The target is a coenzyme Q-binding protein COQ10 START domain-containing protein from Cyanidiaceae.

Target sequence: MPVQVNTSIEILAPASVIWDILCDFERYPEWNALFSNIRGELALGATLTVELDSGWRGRRFRSKLTQLRTGNELTWERKLVFGWVFRGRHSFRIEPTTNGCLFTHTASFSGITADVFPSGRFRKRLLRDFEAFNHGLKSRAEQMARTDVPSPPAAE

Starting nanobody, numbered sequentially: QVQLQESGGGLVQAGGSLRLSCAGSGRLSDLAGAAWFRQAPGKEREFVSSIIIWIEITVYRDSVKGRFTIARDNAANAVYLQMNSLKPEDTAVYYCAANLNEDDLEYWGQGTQVTVSS

Here is the predicted structure of the unmutated complex.
Amino acid sequence: MPVQVNTSIEILAPASVIWDILCDFERYPEWNALFSNIRGELALGATLTVELDSGWRGRRFRSKLTQLRTGNELTWERKLVFGWVFRGRHSFRIEPTTNGCLFTHTASFSGITADVFPSGRFRKRLLRDFEAFNHGLKSRAEQMARTDVPSPPAAE
Amino acid sequence: QVQLQESGGGLVQAGGSLRLSCAGSGRLSDLAGAAWFRQAPGKEREFVSSIIIWIEITVYRDSVKGRFTIARDNAANAVYLQMNSLKPEDTAVYYCAANLNEDDLEYWGQGTQVTVSS
């Protein structure tokens, strides 16, 4: 049975502002504590090197960028041995709303290894970390929107 | 290039114990996860156990739960499978497989024979 964490937060900023923050990996330490480092080319099929905070034992791993839709979605995936043993998917999504955007931050884990996750502790930890990430993003994006920081052209 | 090598197989009486080890060419400190599989003559390879290192989750085939333990040995830079209360149906070639954090390749060992006599 897959394990899923799905969080969302309303951000009072244009989608382009949020997208630019999410794609600017070099500045992640300025606003978030979950990802201590992300490196790699922002291109579909490229491999990202992701380093997690010390609360996750400082683990560094590589994941493949499987969805890249400018201003809308950034998704990466990792599998262990075979996808049926373990598959992890992590997504950022941005959807416009009347007053700004809804930011959705999800992770899902499937495969036979994921079926025995201690659902309470592991899920609660991810939920806390994702909510903290989401609040950091909200604060950064809303601050930049108030200062009228120009957004780069949409990447393709 | 990482190569995996299993060791610790052999012949054992039913009810006995064996400890299989899976070691790499010095890169298992960057391990993302590992799994053990086994294959008896004339049968398909089957899953035995797996571990995801960063969240310390272990999984076991139902028939080995309570008897087998998978763990990482950081001091030995290896993954092991402790097999207790062995039964003749556990007789197989045991293979280890692993992924490293820094790539998405699957590394496999060549296998070690385990034979459990009644």

All structures and binding changes described here are predicted, not measured.

Problem: What happens to binding in the nanobody's I57→T + E106→K mutant?

Solution: It likely goes up, making this the best design so far. The starting nanobody cannot be placed reliably on the target, but the mutant can. T57, in CDR2, rests against target T113 and V116. K106, in CDR3, lies along target V81 and F82 and hydrogen-bonds to the V81 backbone. Lysine can donate such a bond where glutamate cannot, though either mutation could account for the gain.

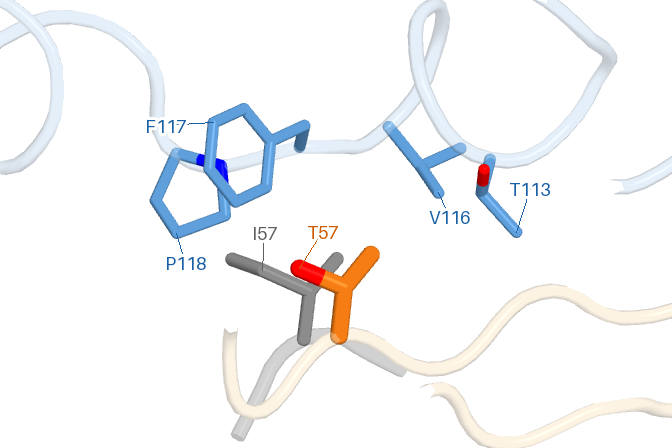
I57→T with target T113, V116, F117 and P118, showing the old side chain in gray, the new in orange and the target's residues in blue. Each close-up shows one of several predicted models, with close polar atoms joined by dashes; some don't hold up in repeat predictions, and the text doesn't count them.

Problem: Is A34→Q expected to enhance or reduce affinity?

Solution: It is expected to reduce it sharply, so A34 stays. This CDR1 alanine only grazes target V81, and with glutamine no reliable binding pose emerges. There may be no room for a longer, polar side chain.

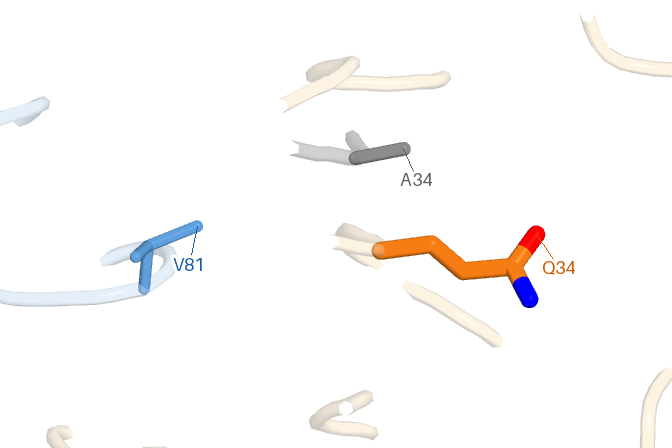
A34→Q beside target V81.

Problem: Does A32→V + E56→D make the nanobody a weaker binder?

Solution: Yes, it is predicted to be weaker, and both mutations are dropped. A32 in CDR1 sits against target L80, while E56 in CDR2 forms a salt bridge with target R57. The mutant has no dependable pose. Valine may crowd the first site, or the shorter aspartate may fall short at the second.

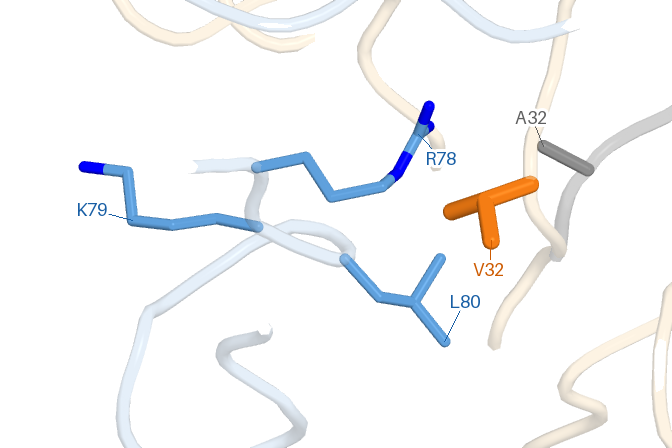
A32→V near target R78, K79 and L80.

Problem: Is I55→L + V59→L expected to increase affinity?

Solution: No, a decrease is expected, and neither is kept. In CDR2, I55 nestles against target F86, F117 and F122, and V59 against target I112 and T113. With two leucines, the nanobody's placement becomes uncertain. Both mutations stay hydrophobic but move the side chain's branch point, suggesting that shape matters at one or both positions.

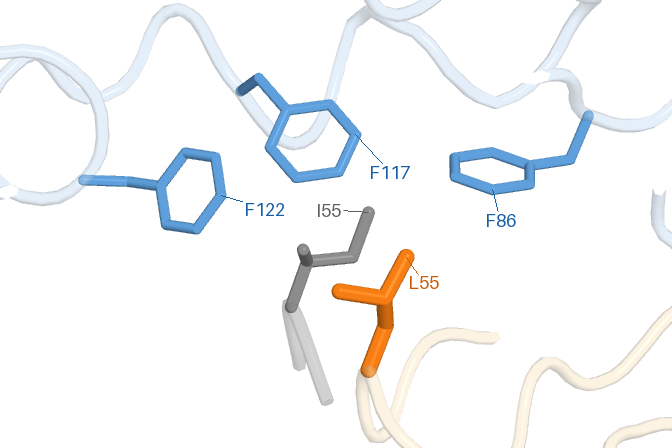
I55→L with target F86, F117 and F122.

Problem: How is W54→F expected to bind relative to the best design so far?

Solution: Likely far better, and it is carried forward. W54 in CDR2 meets target F86, F109 and F122. Phenylalanine keeps all three and adds target R57, although binder T57 loses target V116. The smaller, wholly nonpolar ring probably fits this aromatic cluster more comfortably.

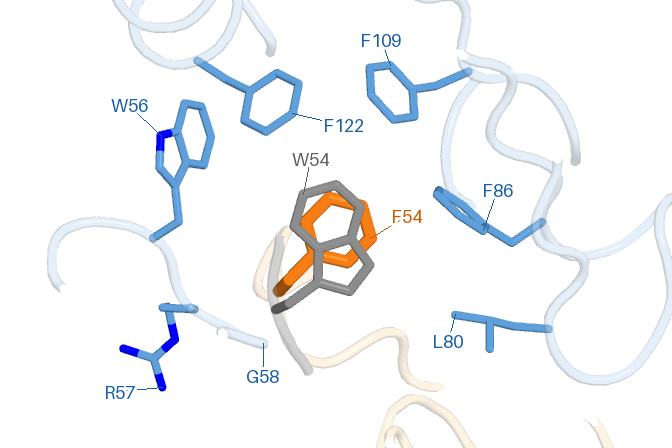
W54→F among target R57, F86, F109 and F122.

Problem: Is F54→T + N101→Q a gain-of-affinity mutant?

Solution: No, predicted affinity falls steeply, and the pair is discarded. Beforehand, F54 occupies the aromatic cluster, while N101 in CDR3 touches target R60 and shares a backbone-to-backbone hydrogen bond with target R62. The mutant docks differently, with T54 merely brushing target V81 and F82, and Q101 brushing F82. Losing the ring is a plausible cause, but the two effects cannot be separated.

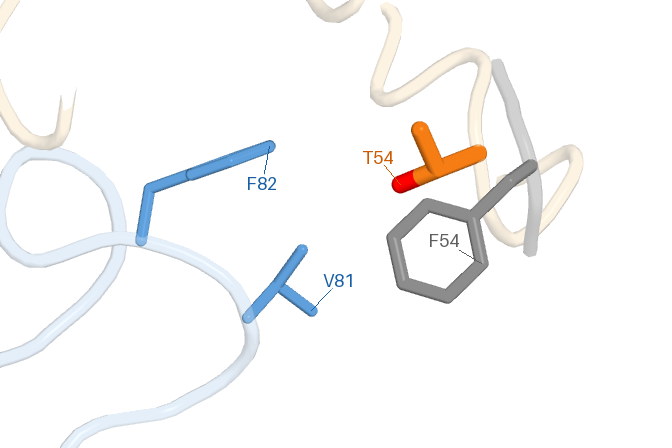
F54→T with target V81 and F82, the old binder laid onto the new pose.

Problem: What happens to binding in the D103→E mutant?

Solution: It likely goes down, so D103 remains. This CDR3 aspartate makes a backbone hydrogen bond to target R78, whereas glutamate only skims target R62 and R78. Binder E56, T57 and N101 also lose their packing against target R57, F117 and R60, respectively. Since the charge is unchanged, the extra length may be unsettling the wider fit.

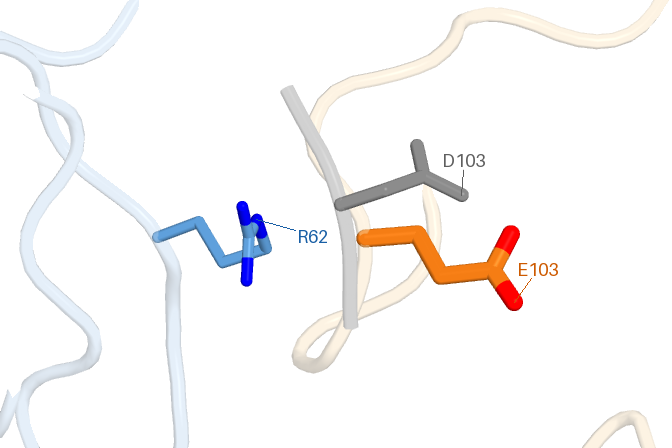
D103→E near target R62.

Problem: Is L100→I + D103→N expected to enhance or reduce affinity?

Solution: Neither: predicted binding is about the same, and the pair is not adopted. I100 keeps the backbone hydrogen bond that L100 makes to target R78. N103 gives up the one D103 makes, and scarcely reaches target R62 and R78. Losing that bond is therefore probably not the whole explanation for the glutamate result.

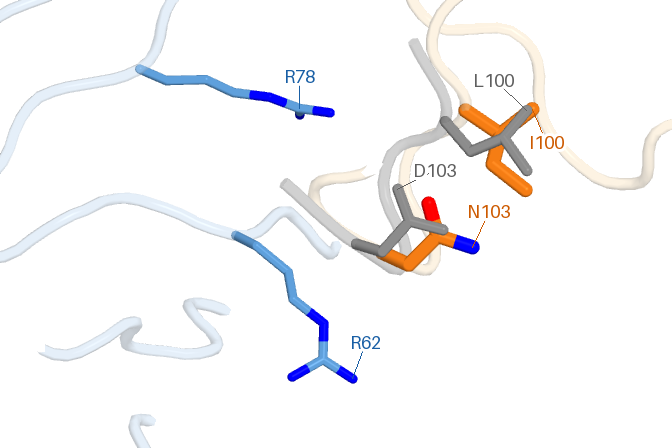
L100→I + D103→N with target R62 and R78.

Problem: Does F54→H make the nanobody a weaker binder?

Solution: Yes, it is predicted to be much weaker, and F54 stays. Of phenylalanine's target partners, R57, F86, F109 and F122, histidine retains only F86. Elsewhere, binder E102 gains contact with target R60, and binder R72 is no longer near the like-charged target R57, but these do not compensate. A polar ring seems poorly suited to this oily patch.

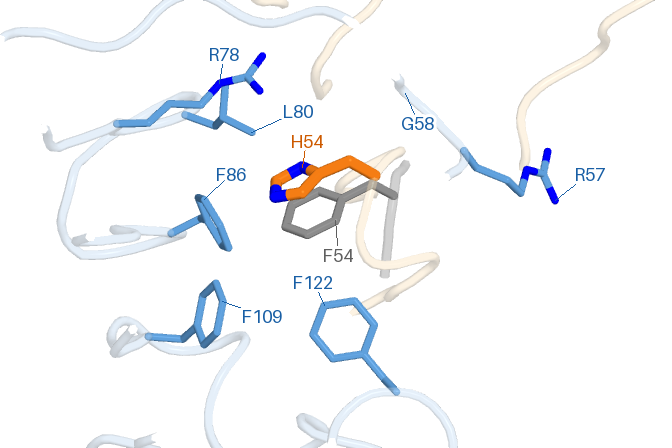
F54→H among target R57, F86, F109 and F122.

Problem: Is F54→S expected to increase affinity?

Solution: No, a decrease is expected, and the mutant is set aside. Serine abandons the three target phenylalanines and hardly reaches target R57, presumably leaving the ring's space unfilled. Binder S50 gains a hydrogen bond to target T113, and binder E102 meets target R60. The loss is milder than with histidine, so size alone does not explain this position.

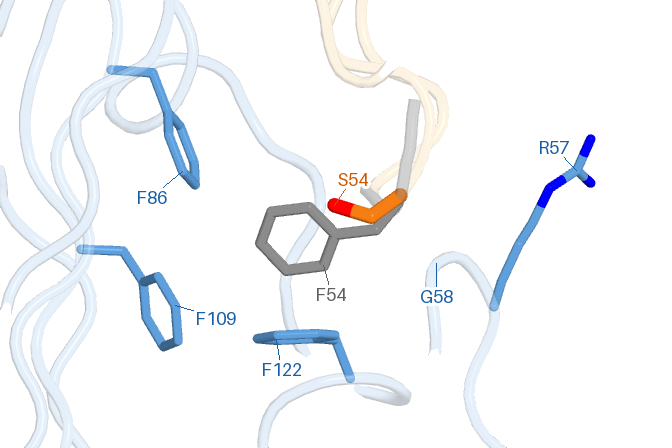
F54→S with target R57, F86, F109 and F122.

Problem: How is A32→L expected to compare with the best design so far?

Solution: Binding is likely much impaired, so A32 is retained. Leucine leans on target R78 instead of alanine's partner, L80. Binder A35 and E56 lose packing against target V81 and R57, respectively, while binder A97 and W108 gain V81 and binder S50 bonds to target T113. The extra bulk appears to shift the interface, consistent with the earlier valine-containing mutant.

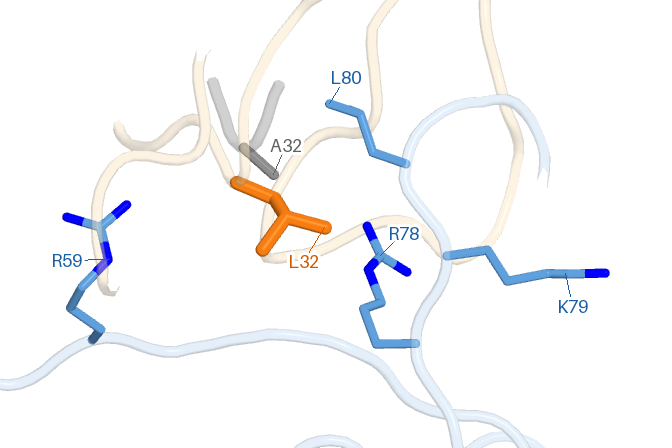
A32→L near target R59, R78, K79 and L80.

Problem: Is K106→R a gain-of-affinity mutation?

Solution: Yes, predicted affinity improves, and R106 joins the best design so far. Like lysine, arginine lies against target V81 and F82 and hydrogen-bonds to the V81 backbone, so its own contacts do not explain the gain. Changes elsewhere may help: binder S50 hydrogen-bonds to target T113, and binder R72 is no longer close to the positive target R57.

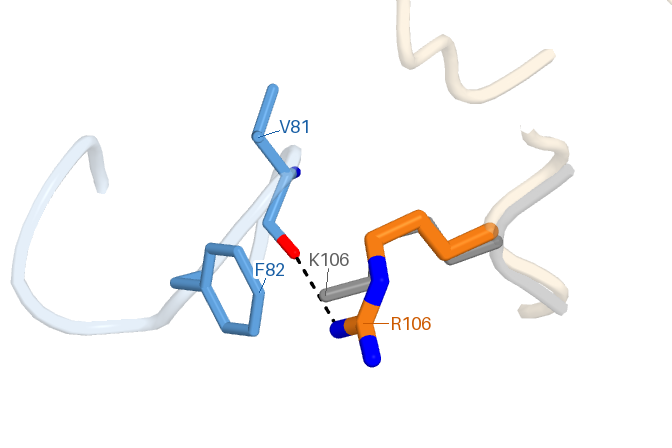
K106→R beside target V81 and F82.

Problem: What happens to binding in the I55→T mutant?

Solution: It likely drops a long way, and I55 stays. Isoleucine at this stage touches target F86 and F117, while threonine reaches only F117. Binder F54 also loses target F86, and binder S50 loses its bond to target T113. A smaller, polar residue probably cannot support the packing that this stretch of CDR2 shares.

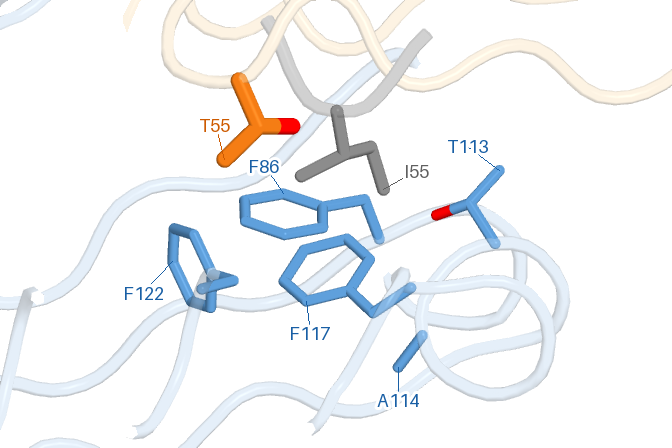
I55→T with target F86, T113, F117 and F122.

Problem: Is N99→V expected to enhance or reduce affinity?

Solution: It is expected to reduce it greatly, and is not kept. N99 in CDR3 rests on target L80 and hydrogen-bonds to the backbone of target V81. Valine touches both, but its side chain cannot make that bond, and binder T57 loses target F117. Even in this hydrophobic region, a well-placed polar group seems worth more than added grease.

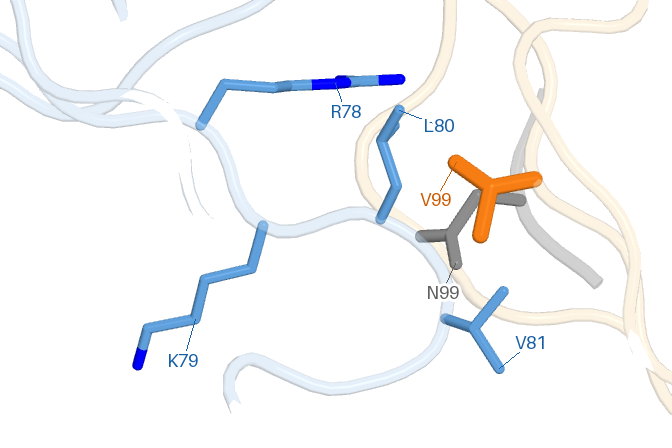
N99→V near target R78, K79, L80 and V81.

Problem: Does N101→W make the nanobody a weaker binder?

Solution: No, it is predicted to be roughly equivalent, and N101 remains. In the best design so far, N101 only brushes target R60, F61, R62 and R78. Tryptophan packs against target R59 and F61 and makes backbone hydrogen bonds with R62 and R78, while binder V59 loses target V116. The contacts do not clearly explain why this brings no benefit.

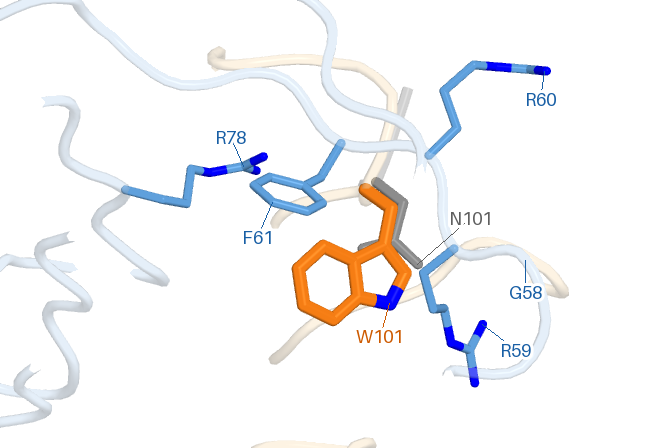
N101→W with target R59, R60, F61 and R78.

The best design overall carries W54→F + I57→T + E106→R. It is predicted to bind far better than the starting nanobody, with moderate confidence in the modelled interface.

Final sequence: QVQLQESGGGLVQAGGSLRLSCAGSGRLSDLAGAAWFRQAPGKEREFVSSIIIFIETTVYRDSVKGRFTIARDNAANAVYLQMNSLKPEDTAVYYCAANLNEDDLRYWGQGTQVTVSS

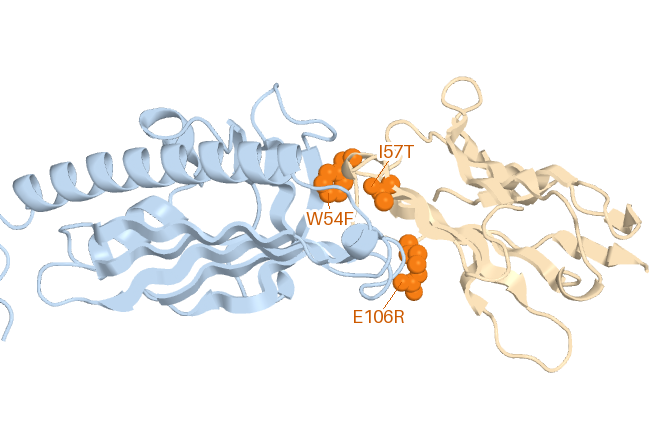
The final complex, with the target pale blue, the binder pale orange and the side chains changed by W54→F + I57→T + E106→R as orange spheres.

The predictions favor a binder that covers two hydrophobic patches on this target. At the cluster of target F86, F109, F117 and F122, CDR2 does best with a compact nonpolar ring at 54 and isoleucine at 55. Nearby, binder T57 and V59 pack around target T113, and binder E56 pairs with target R57. At target L80, V81 and F82, the predictions favor small residues at binder 32 and 34, along with side chains that donate hydrogen bonds to the V81 backbone: asparagine at 99 and arginine at 106. The nanobody's framework residues F37 and W108 also cover this patch, though neither is varied here.

Binder positions 100 and 101 appear to tolerate some change. The predictions argue against polar residues at 54 or 55, extra bulk at 32 or 34, glutamate at 103, and trading the hydrogen bond at 99 for hydrophobic contact.